The target is a helix-turn-helix transcriptional regulator from Actinomycetes, or possibly one domain of it, and the binder is a 122-residue nanobody.

Target sequence: MNGLTDREREVLALVGRGMSNEEIARELVLSPATAKTHVSRAMVKLGVRDRAQLVVLAYETALVTPGWSRDG

Starting nanobody: QVQLQESGGGLVQPGGSLRLSCSASGSISSFDVLGWYRQALGKQRELVANIFADGGTYYIDSVKGRFTISRDNAKNMVYLQMNSLKPEDTAVYFCNANTISDDPSGRMYEYWGQGTQVTVSS

Backbone model:
């Protein structure tokens, strides 16, 4: 999650659920191009080269990072 | 097939300025991410700045306020304006461009220039 914005983390979580850019766009009320841009920002910041790698990181980091992962 | 070539590197005194240019052999408007990375001697390549398709920018903390990334789609150029240069900015600077495929793989294709040396020394 190094340096991801809140929107980028949100998009990463949706990628981890197996959603396409079009599905993410609909979920977040964005254009497909804007959704793709958020995915690209996450990919660059996380150093991954395809969506499968992004899904793997979303699964691993989302299980560690979400609000319920603090003390509780 | 896009080719990237950097220019504008050189030797400069601390506090000085340089403007790096990156010329693309094809349209840069098709790229999802454009950026600059740098690699100092004996260190790993690190991100410096990105400019995204929506015009948004990202800078690492050590260059914020001193460096500005920009693009000129008509000329197929990416620029890095570097002000208030410090010795720790000494590195080879690389232009980077990325596309992300629209197919389900979402594969990122990276393109790199050969680099231009920036040396900040008194």

The site is mostly helical, taking in the target's Lys36, Thr37, Ser40, Arg41, Met43 and Val44, with a neighboring stretch from Arg49 to Arg51. Numbering runs sequentially along each chain and follows no antibody scheme. Every edit is in the nanobody. All structures and outcomes below are predictions from a structural model, and none has been verified by experiment.

## Step 1: Asp54 and Arg107

Asp54 to Leu in CDR2 is paired with Arg107 to Trp in CDR3. Asp54 rests on the target's Thr37 and forms a salt bridge with Arg41, while Arg107 only grazes the target's Arg49 and Asp50. The variant is predicted to bind more weakly than the start and is dropped. It cannot be placed reliably on the target. Losing the salt bridge or adding tryptophan's bulk could be responsible.

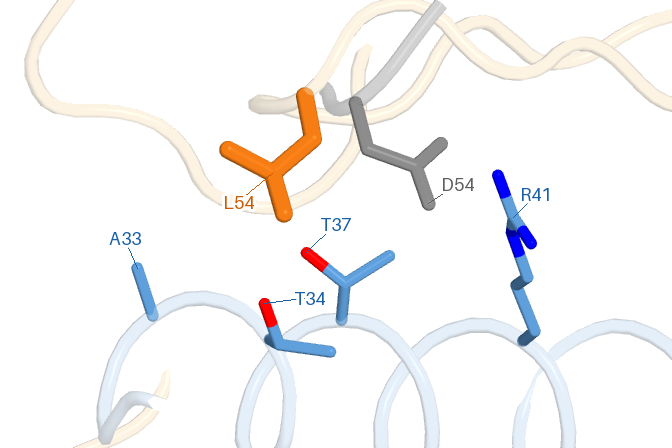
Asp54 to Leu near Thr37 and Arg41, with the old side chain gray, the new one orange and target residues blue. Throughout, dashed lines are the polar contacts of just the one model drawn; a bond that most other predictions lack is treated as absent in the text.

## Step 2: Tyr58 and Ile100

Next come Tyr58 to Glu in CDR2 and Ile100 to His in CDR3. Tyr58 skims the target's Lys45. Ile100 lies against the target's Lys36, Ser40 and Met43, with a backbone hydrogen bond to Lys36. This pair is predicted to bind much more tightly and becomes the best design so far.

Glu58 forms a salt bridge with Lys45. His100 keeps isoleucine's contacts, reaches the target's Val39, and hydrogen bonds to Asn21 and Ser40. The binder's Asp32 gains contact with Thr37 and a hydrogen bond to Ser40, though its Asp102 loses a salt bridge to Lys36. Histidine plausibly suits a spot that is partly greasy and partly polar, but this step cannot divide the credit.

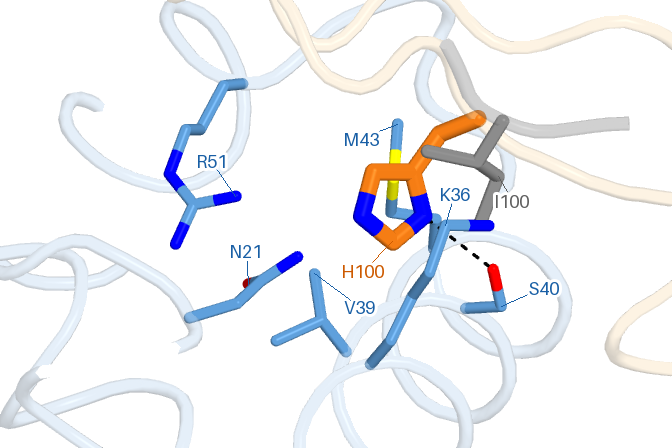
Ile100 to His among the target's Asn21, Lys36, Val39, Ser40 and Met43.

## Step 3: Asp32 and Pro104

This step combines Asp32 to Ala in CDR1 with Pro104 to Tyr in CDR3. Asp32 touches the target's Thr37, forms a salt bridge with Lys36 and hydrogen bonds to Ser40, whereas Pro104 just brushes Arg51. The calculation strongly disfavors the pair, and no dependable pose emerges. Alanine cannot supply aspartate's polar bonds, although replacing the proline may also disturb CDR3.

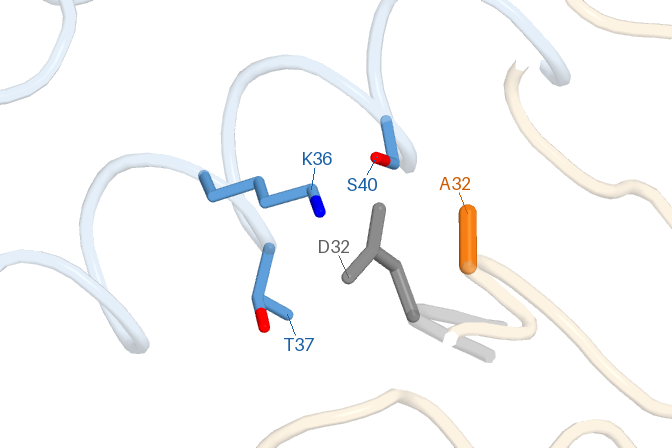
Asp32 to Ala beside the target's Lys36, Thr37 and Ser40.

## Step 4: Ala53 and His100

The edits are Ala53 to His in CDR2 and His100 to Tyr. Ala53 has marginal contact with the target's Thr37, while His100 bonds to Asn21 and Ser40. Together they are expected to hurt badly. The complex is too uncertain to inspect. Tyrosine may be too long for histidine's place, but the larger residue at 53 could also contribute.

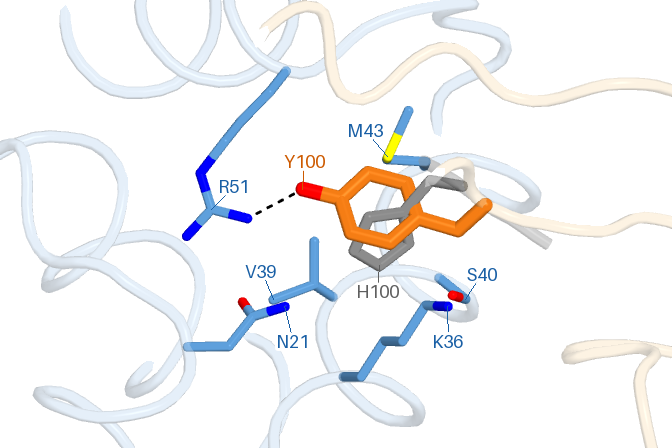
His100 to Tyr, with the target's Asn21, Ser40 and Met43 nearby.

## Step 5: Asp54 and Ser105

Asp54 to Lys comes with Ser105 to Gly in CDR3. In the best design so far, Asp54 only grazes the target's Thr37, and Ser105 makes a backbone-to-backbone hydrogen bond with Arg51. Weaker binding is predicted, so neither edit stays. Lys54 reaches the target's Thr34 and Gly105 keeps the bond, leaving the decline unexplained by contacts. Lysine may be unwelcome on this positively charged face, or glycine may loosen the loop.

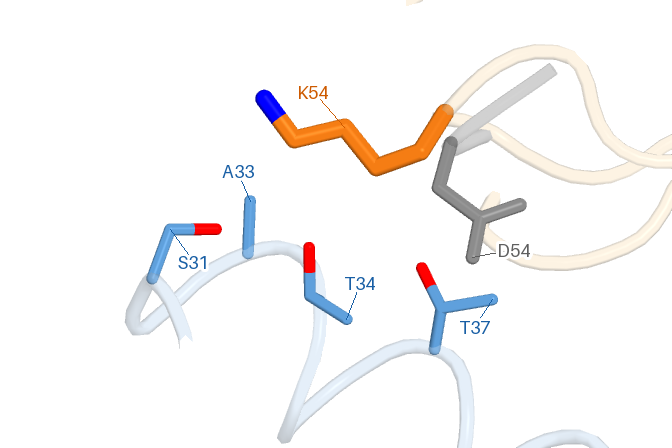
Asp54 to Lys near the target's Ala33, Thr34 and Thr37.

## Step 6: Gly106

Gly106 to Ser changes a CDR3 residue whose backbone hydrogen bonds to that of the target's Arg51. This small addition is predicted to weaken binding greatly. Serine touches Arg51 but loses the bond, and the binder's Val33 comes away from Arg41. The loop probably needs glycine's close approach or its unusual freedom of backbone angles.

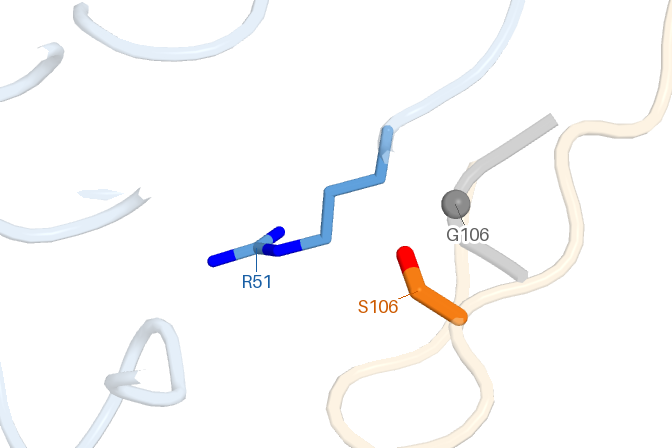
Gly106 to Ser next to the target's Arg51.

## Step 7: Ser105

Ser105 to Ala removes the hydroxyl from the other residue bonded to the target's Arg51 backbone. The calculation is essentially indifferent, and serine stays. Alanine makes the same backbone bond, suggesting that the hydroxyl contributes little.

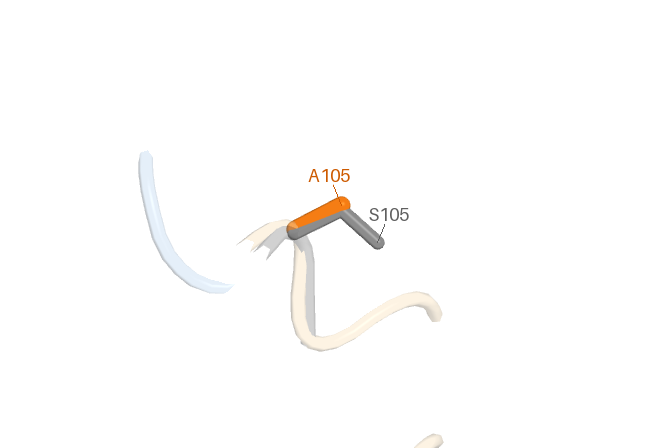
Ser105 to Ala, with no target residue close enough to be drawn.

## Step 8: His100

His100 to Gly removes the ring that sits against the target's Lys36, Val39, Ser40 and Met43 and bonds to Asn21 and Ser40. The variant is predicted to bind far more weakly. Its placement is uncertain, as might follow from emptying a central position and making the loop more flexible.

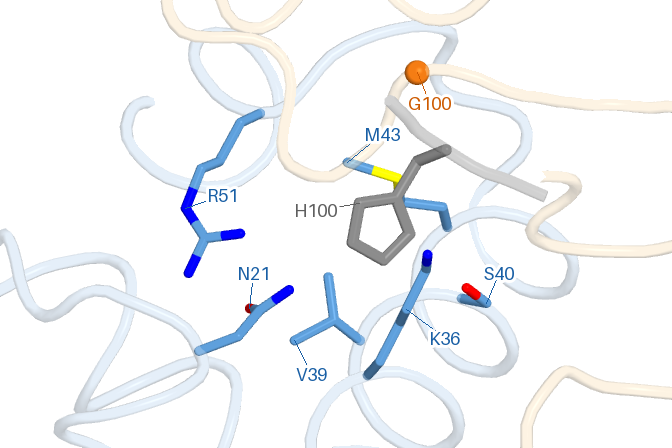
His100 to Gly, shown with the target's Asn21, Val39, Ser40 and Met43.

## Step 9: Asn98 and His100

Both Asn98 to Lys and His100 to Ala fall in CDR3. Asn98 leans on the target's Val44, and His100 spans Asn21, Ser40 and Met43. The pair is heavily disfavored by the calculation.

Lys98 hardly meets Val44, and Ala100 retains only the backbone bond to Lys36. The binder's Asp32 and Val33 also lose contacts. Its Asp102 regains the Lys36 salt bridge and its Met108 reaches Ser40, apparently without compensating. The missing ring is a likely cause, though lysine may share the blame.

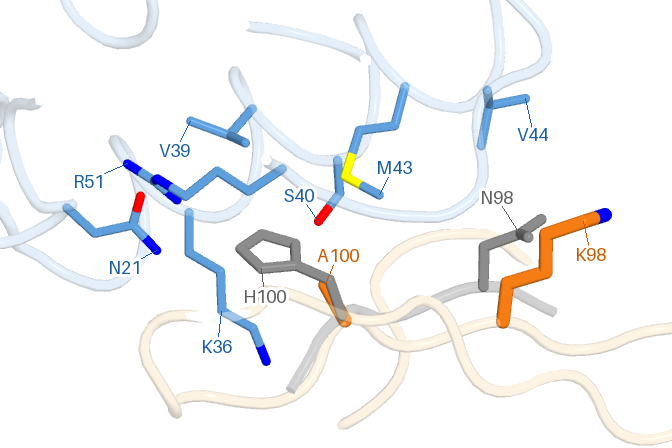
His100 to Ala and Asn98 to Lys, with the target's Asn21, Ser40, Met43 and Val44.

## Step 10: Gly106

Gly106 to Asp puts a negative charge where glycine bonds to the backbone of the target's Arg51. It is expected to hurt severely, and the model cannot settle on a binding mode. Any attraction to arginine seems to be outweighed by the cost of fitting a side chain here.

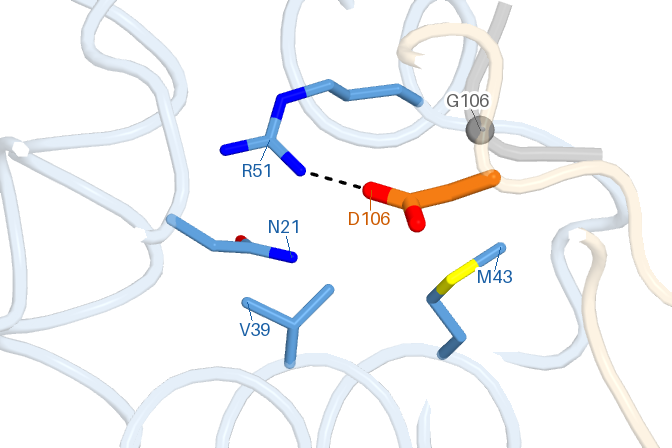
Gly106 to Asp near the target's Asn21, Val39, Met43 and Arg51.

## Step 11: Gly106

Gly106 to Val tries a branched, nonpolar residue at the same backbone contact with the target's Arg51. Much weaker binding is predicted, with no trustworthy pose. Since polar, charged and greasy replacements all fare poorly, the constraint is probably one of space or backbone shape.

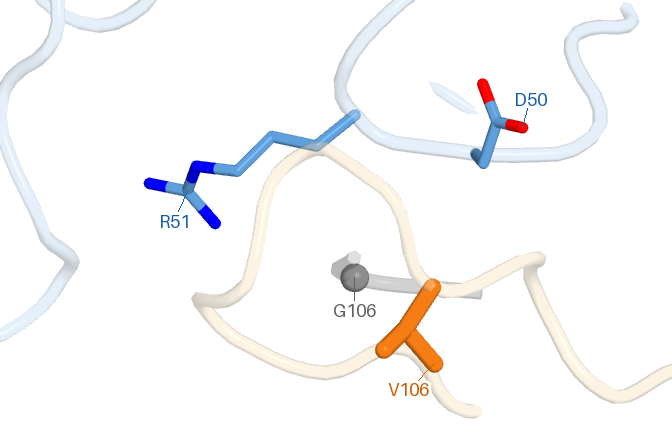
Gly106 to Val, with the variant laid onto the earlier design's pose beside the target's Asp50 and Arg51.

## Step 12: Met108

Met108 to Glu alters a CDR3 residue that nestles against the target's Met43, Val44 and Arg49 and pairs its backbone with Arg49. The calculation comes down firmly against it and yields no reliable complex. Even with arginine nearby, pressing a carboxylate against methionine and valine probably costs too much in lost hydration.

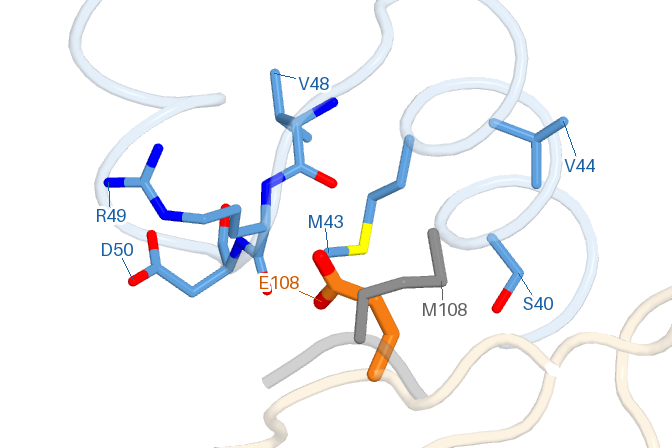
Met108 to Glu, with the variant laid onto the earlier design's pose near the target's Met43, Val44 and Arg49.

## Step 13: Asp54

Asp54 to Pro replaces a residue that has only glancing contact with the target's Thr37. The edit is expected to help and is carried into the best design so far. Proline sits against both Thr34 and Thr37, while the binder's Val33 loses Val44 and its Glu58 loses the Lys45 salt bridge. The compact ring likely fits the threonines well and may stiffen CDR2.

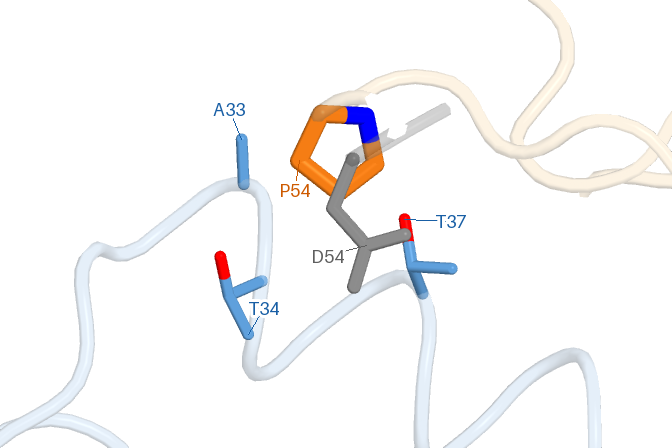
Asp54 to Pro beside the target's Ala33, Thr34 and Thr37.

## Step 14: Asp32

Asp32 to Tyr exchanges the acid that bonds to the target's Lys36 and Ser40 for a large aromatic residue. This variant is predicted to bind much more weakly, and its position on the target is unresolved. Together with step 3, this suggests that the spot needs a small, negatively charged hydrogen bond acceptor.

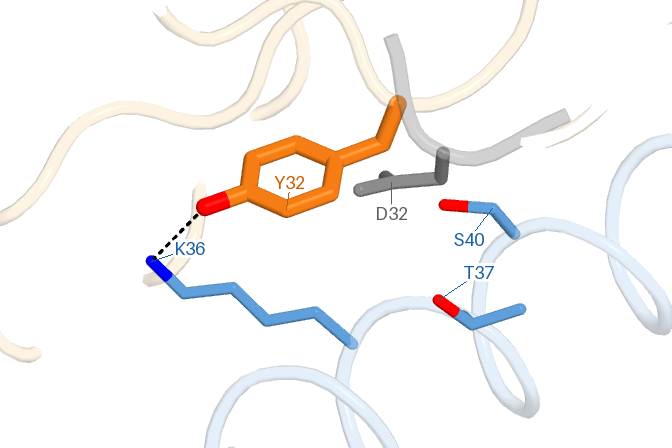
Asp32 to Tyr, shown with the target's Lys36, Thr37 and Ser40.

## Step 15: Arg107

Arg107 to Thr shortens a side chain at the fringe of the target's Arg49 and Asp50. Predicted binding is about the same, so arginine remains. Threonine's contact is equally faint, implying that neither length nor positive charge matters much here.

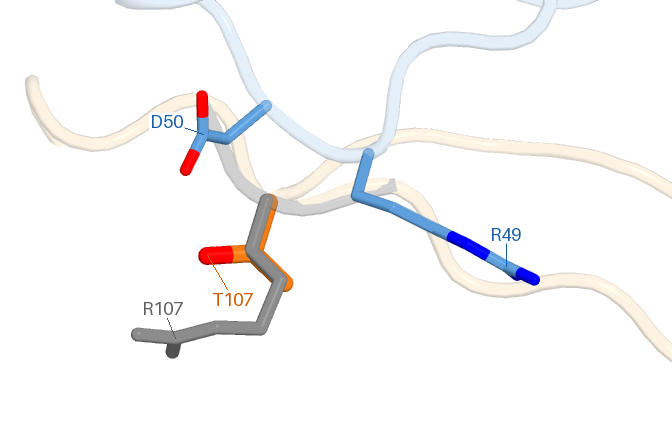
Arg107 to Thr near the target's Arg49 and Asp50.

## Step 16: Val33

Val33 to Ile adds a carbon to a CDR1 side chain resting on the target's Ser40 and Arg41. Tighter binding is predicted, making this the best design so far. Isoleucine has the same partners, so the list of contacts does not explain the gain. It may simply fill the space more snugly.

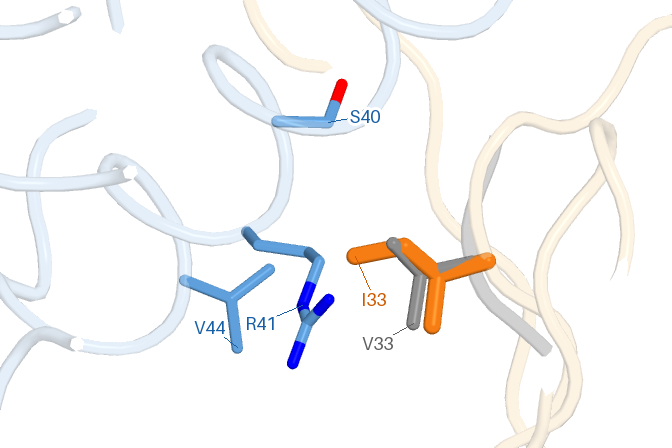
Val33 to Ile alongside the target's Ser40, Arg41 and Val44.

## Step 17: Phe52

Phe52 to Ile removes an aromatic ring in CDR2 that lies against the target's Thr37 and Arg41. The calculation disfavors the edit, and phenylalanine stays. Isoleucine reaches both partners, but the binder's Pro54 loses Thr37. A broad ring probably covers this surface better and may interact favorably with arginine's charge.

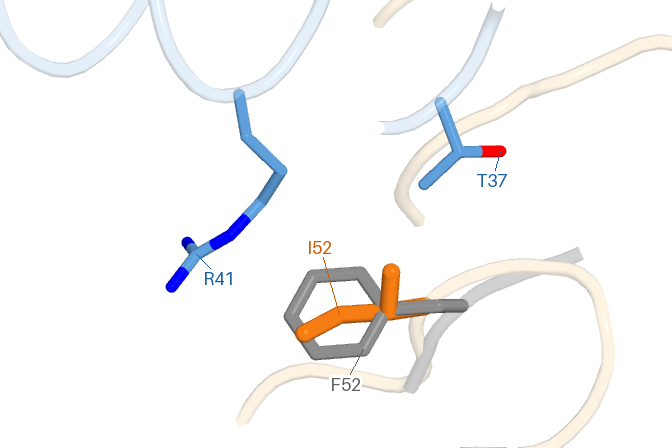
Phe52 to Ile against the target's Thr37 and Arg41.

## Step 18: His100

His100 to Leu offers similar bulk without the nitrogens that bond to the target's Asn21 and Ser40. It is expected to hurt a great deal. Leucine still touches Lys36, Val39 and Met43, but both side-chain hydrogen bonds vanish, and the binder's Asp32 loses Thr37 and Ser40. The binder's Asp102 bridges to Lys36 again and its Met108 meets Ser40. Filling the space seems insufficient without histidine's polar contacts.

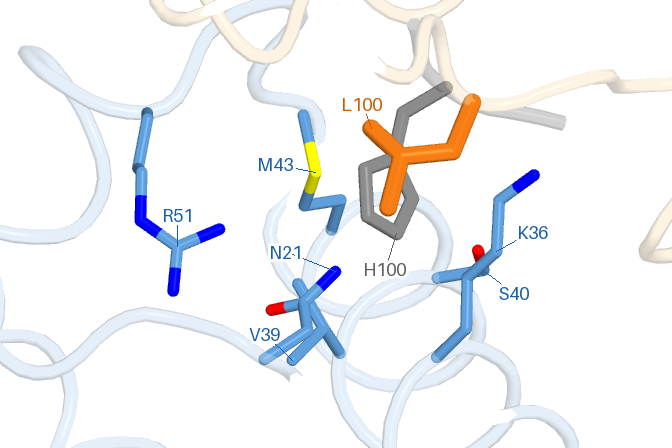
His100 to Leu among the target's Asn21, Lys36, Val39, Ser40 and Met43.

## Step 19: Phe52 and Gly106

Phe52 to Ala is combined with Gly106 to Glu. Phe52 covers the target's Thr37 and Arg41, and Gly106 bonds to the Arg51 backbone. A large drop in binding is predicted, and the variant is discarded.

Both new residues make only faint contact, and neither position 105 nor 106 bonds to Arg51. The binder's Asn50 and Gly56 gain hydrogen bonds to Arg41, but its Glu58 ends up near the target's like-charged Glu8. The binder appears to have shifted, and earlier steps make both edits plausible causes.

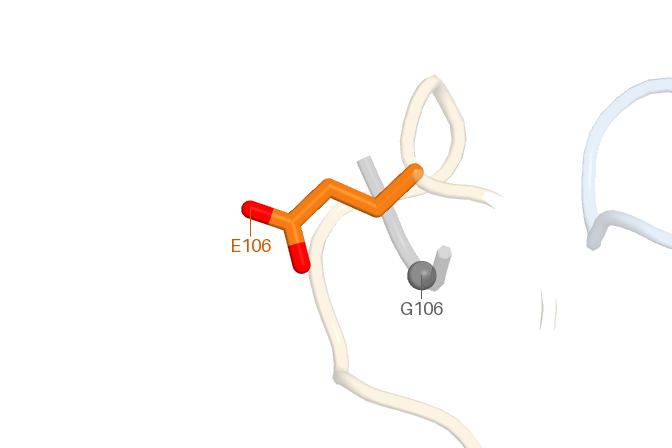
Gly106 to Glu, with the old binder laid onto the new pose and no target residue close enough to be drawn.

## What this target wants

The best design overall comes from step 16 and carries Val33 to Ile, Asp54 to Pro, Tyr58 to Glu and Ile100 to His. It is predicted to bind far more tightly than the start, with a confidently modelled interface.

Final nanobody: QVQLQESGGGLVQPGGSLRLSCSASGSISSFDILGWYRQALGKQRELVANIFAPGGTEYIDSVKGRFTISRDNAKNMVYLQMNSLKPEDTAVYFCNANTHSDDPSGRMYEYWGQGTQVTVSS

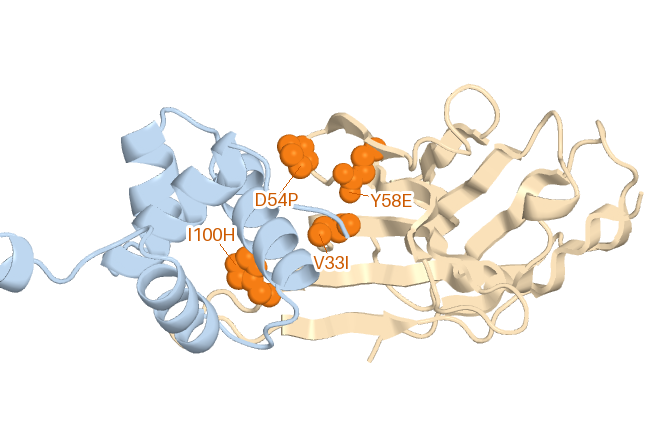
The final complex, with the target pale blue, the binder pale orange and the side chains that differ from the start as orange spheres.

At the center, the predictions favor polar residues of the right shape: the binder's His100 bonding to the target's Asn21 and Ser40, and its Asp32 engaging Lys36 and Ser40. Around them they favor close nonpolar contact, with the binder's Ile33 against Ser40 and Arg41, aromatic Phe52 over Thr37 and Arg41, Pro54 on Thr34 and Thr37, and Met108 against Met43 and Val44. The binder's Glu58 ends up in a salt bridge with Arg41, although its contribution is never isolated.

CDR3 also pairs its backbone with the target's Arg49 and Arg51, and here the predictions call for glycine at 106, while tolerating alanine at 105 and threonine at 107. They argue against a side chain at 106, an acid at 108, losing the ring at 52, or giving up the polar bonds of Asp32 and His100. Although the site is rich in positive charge, an acidic residue appears useful only where it has room and a well-placed partner.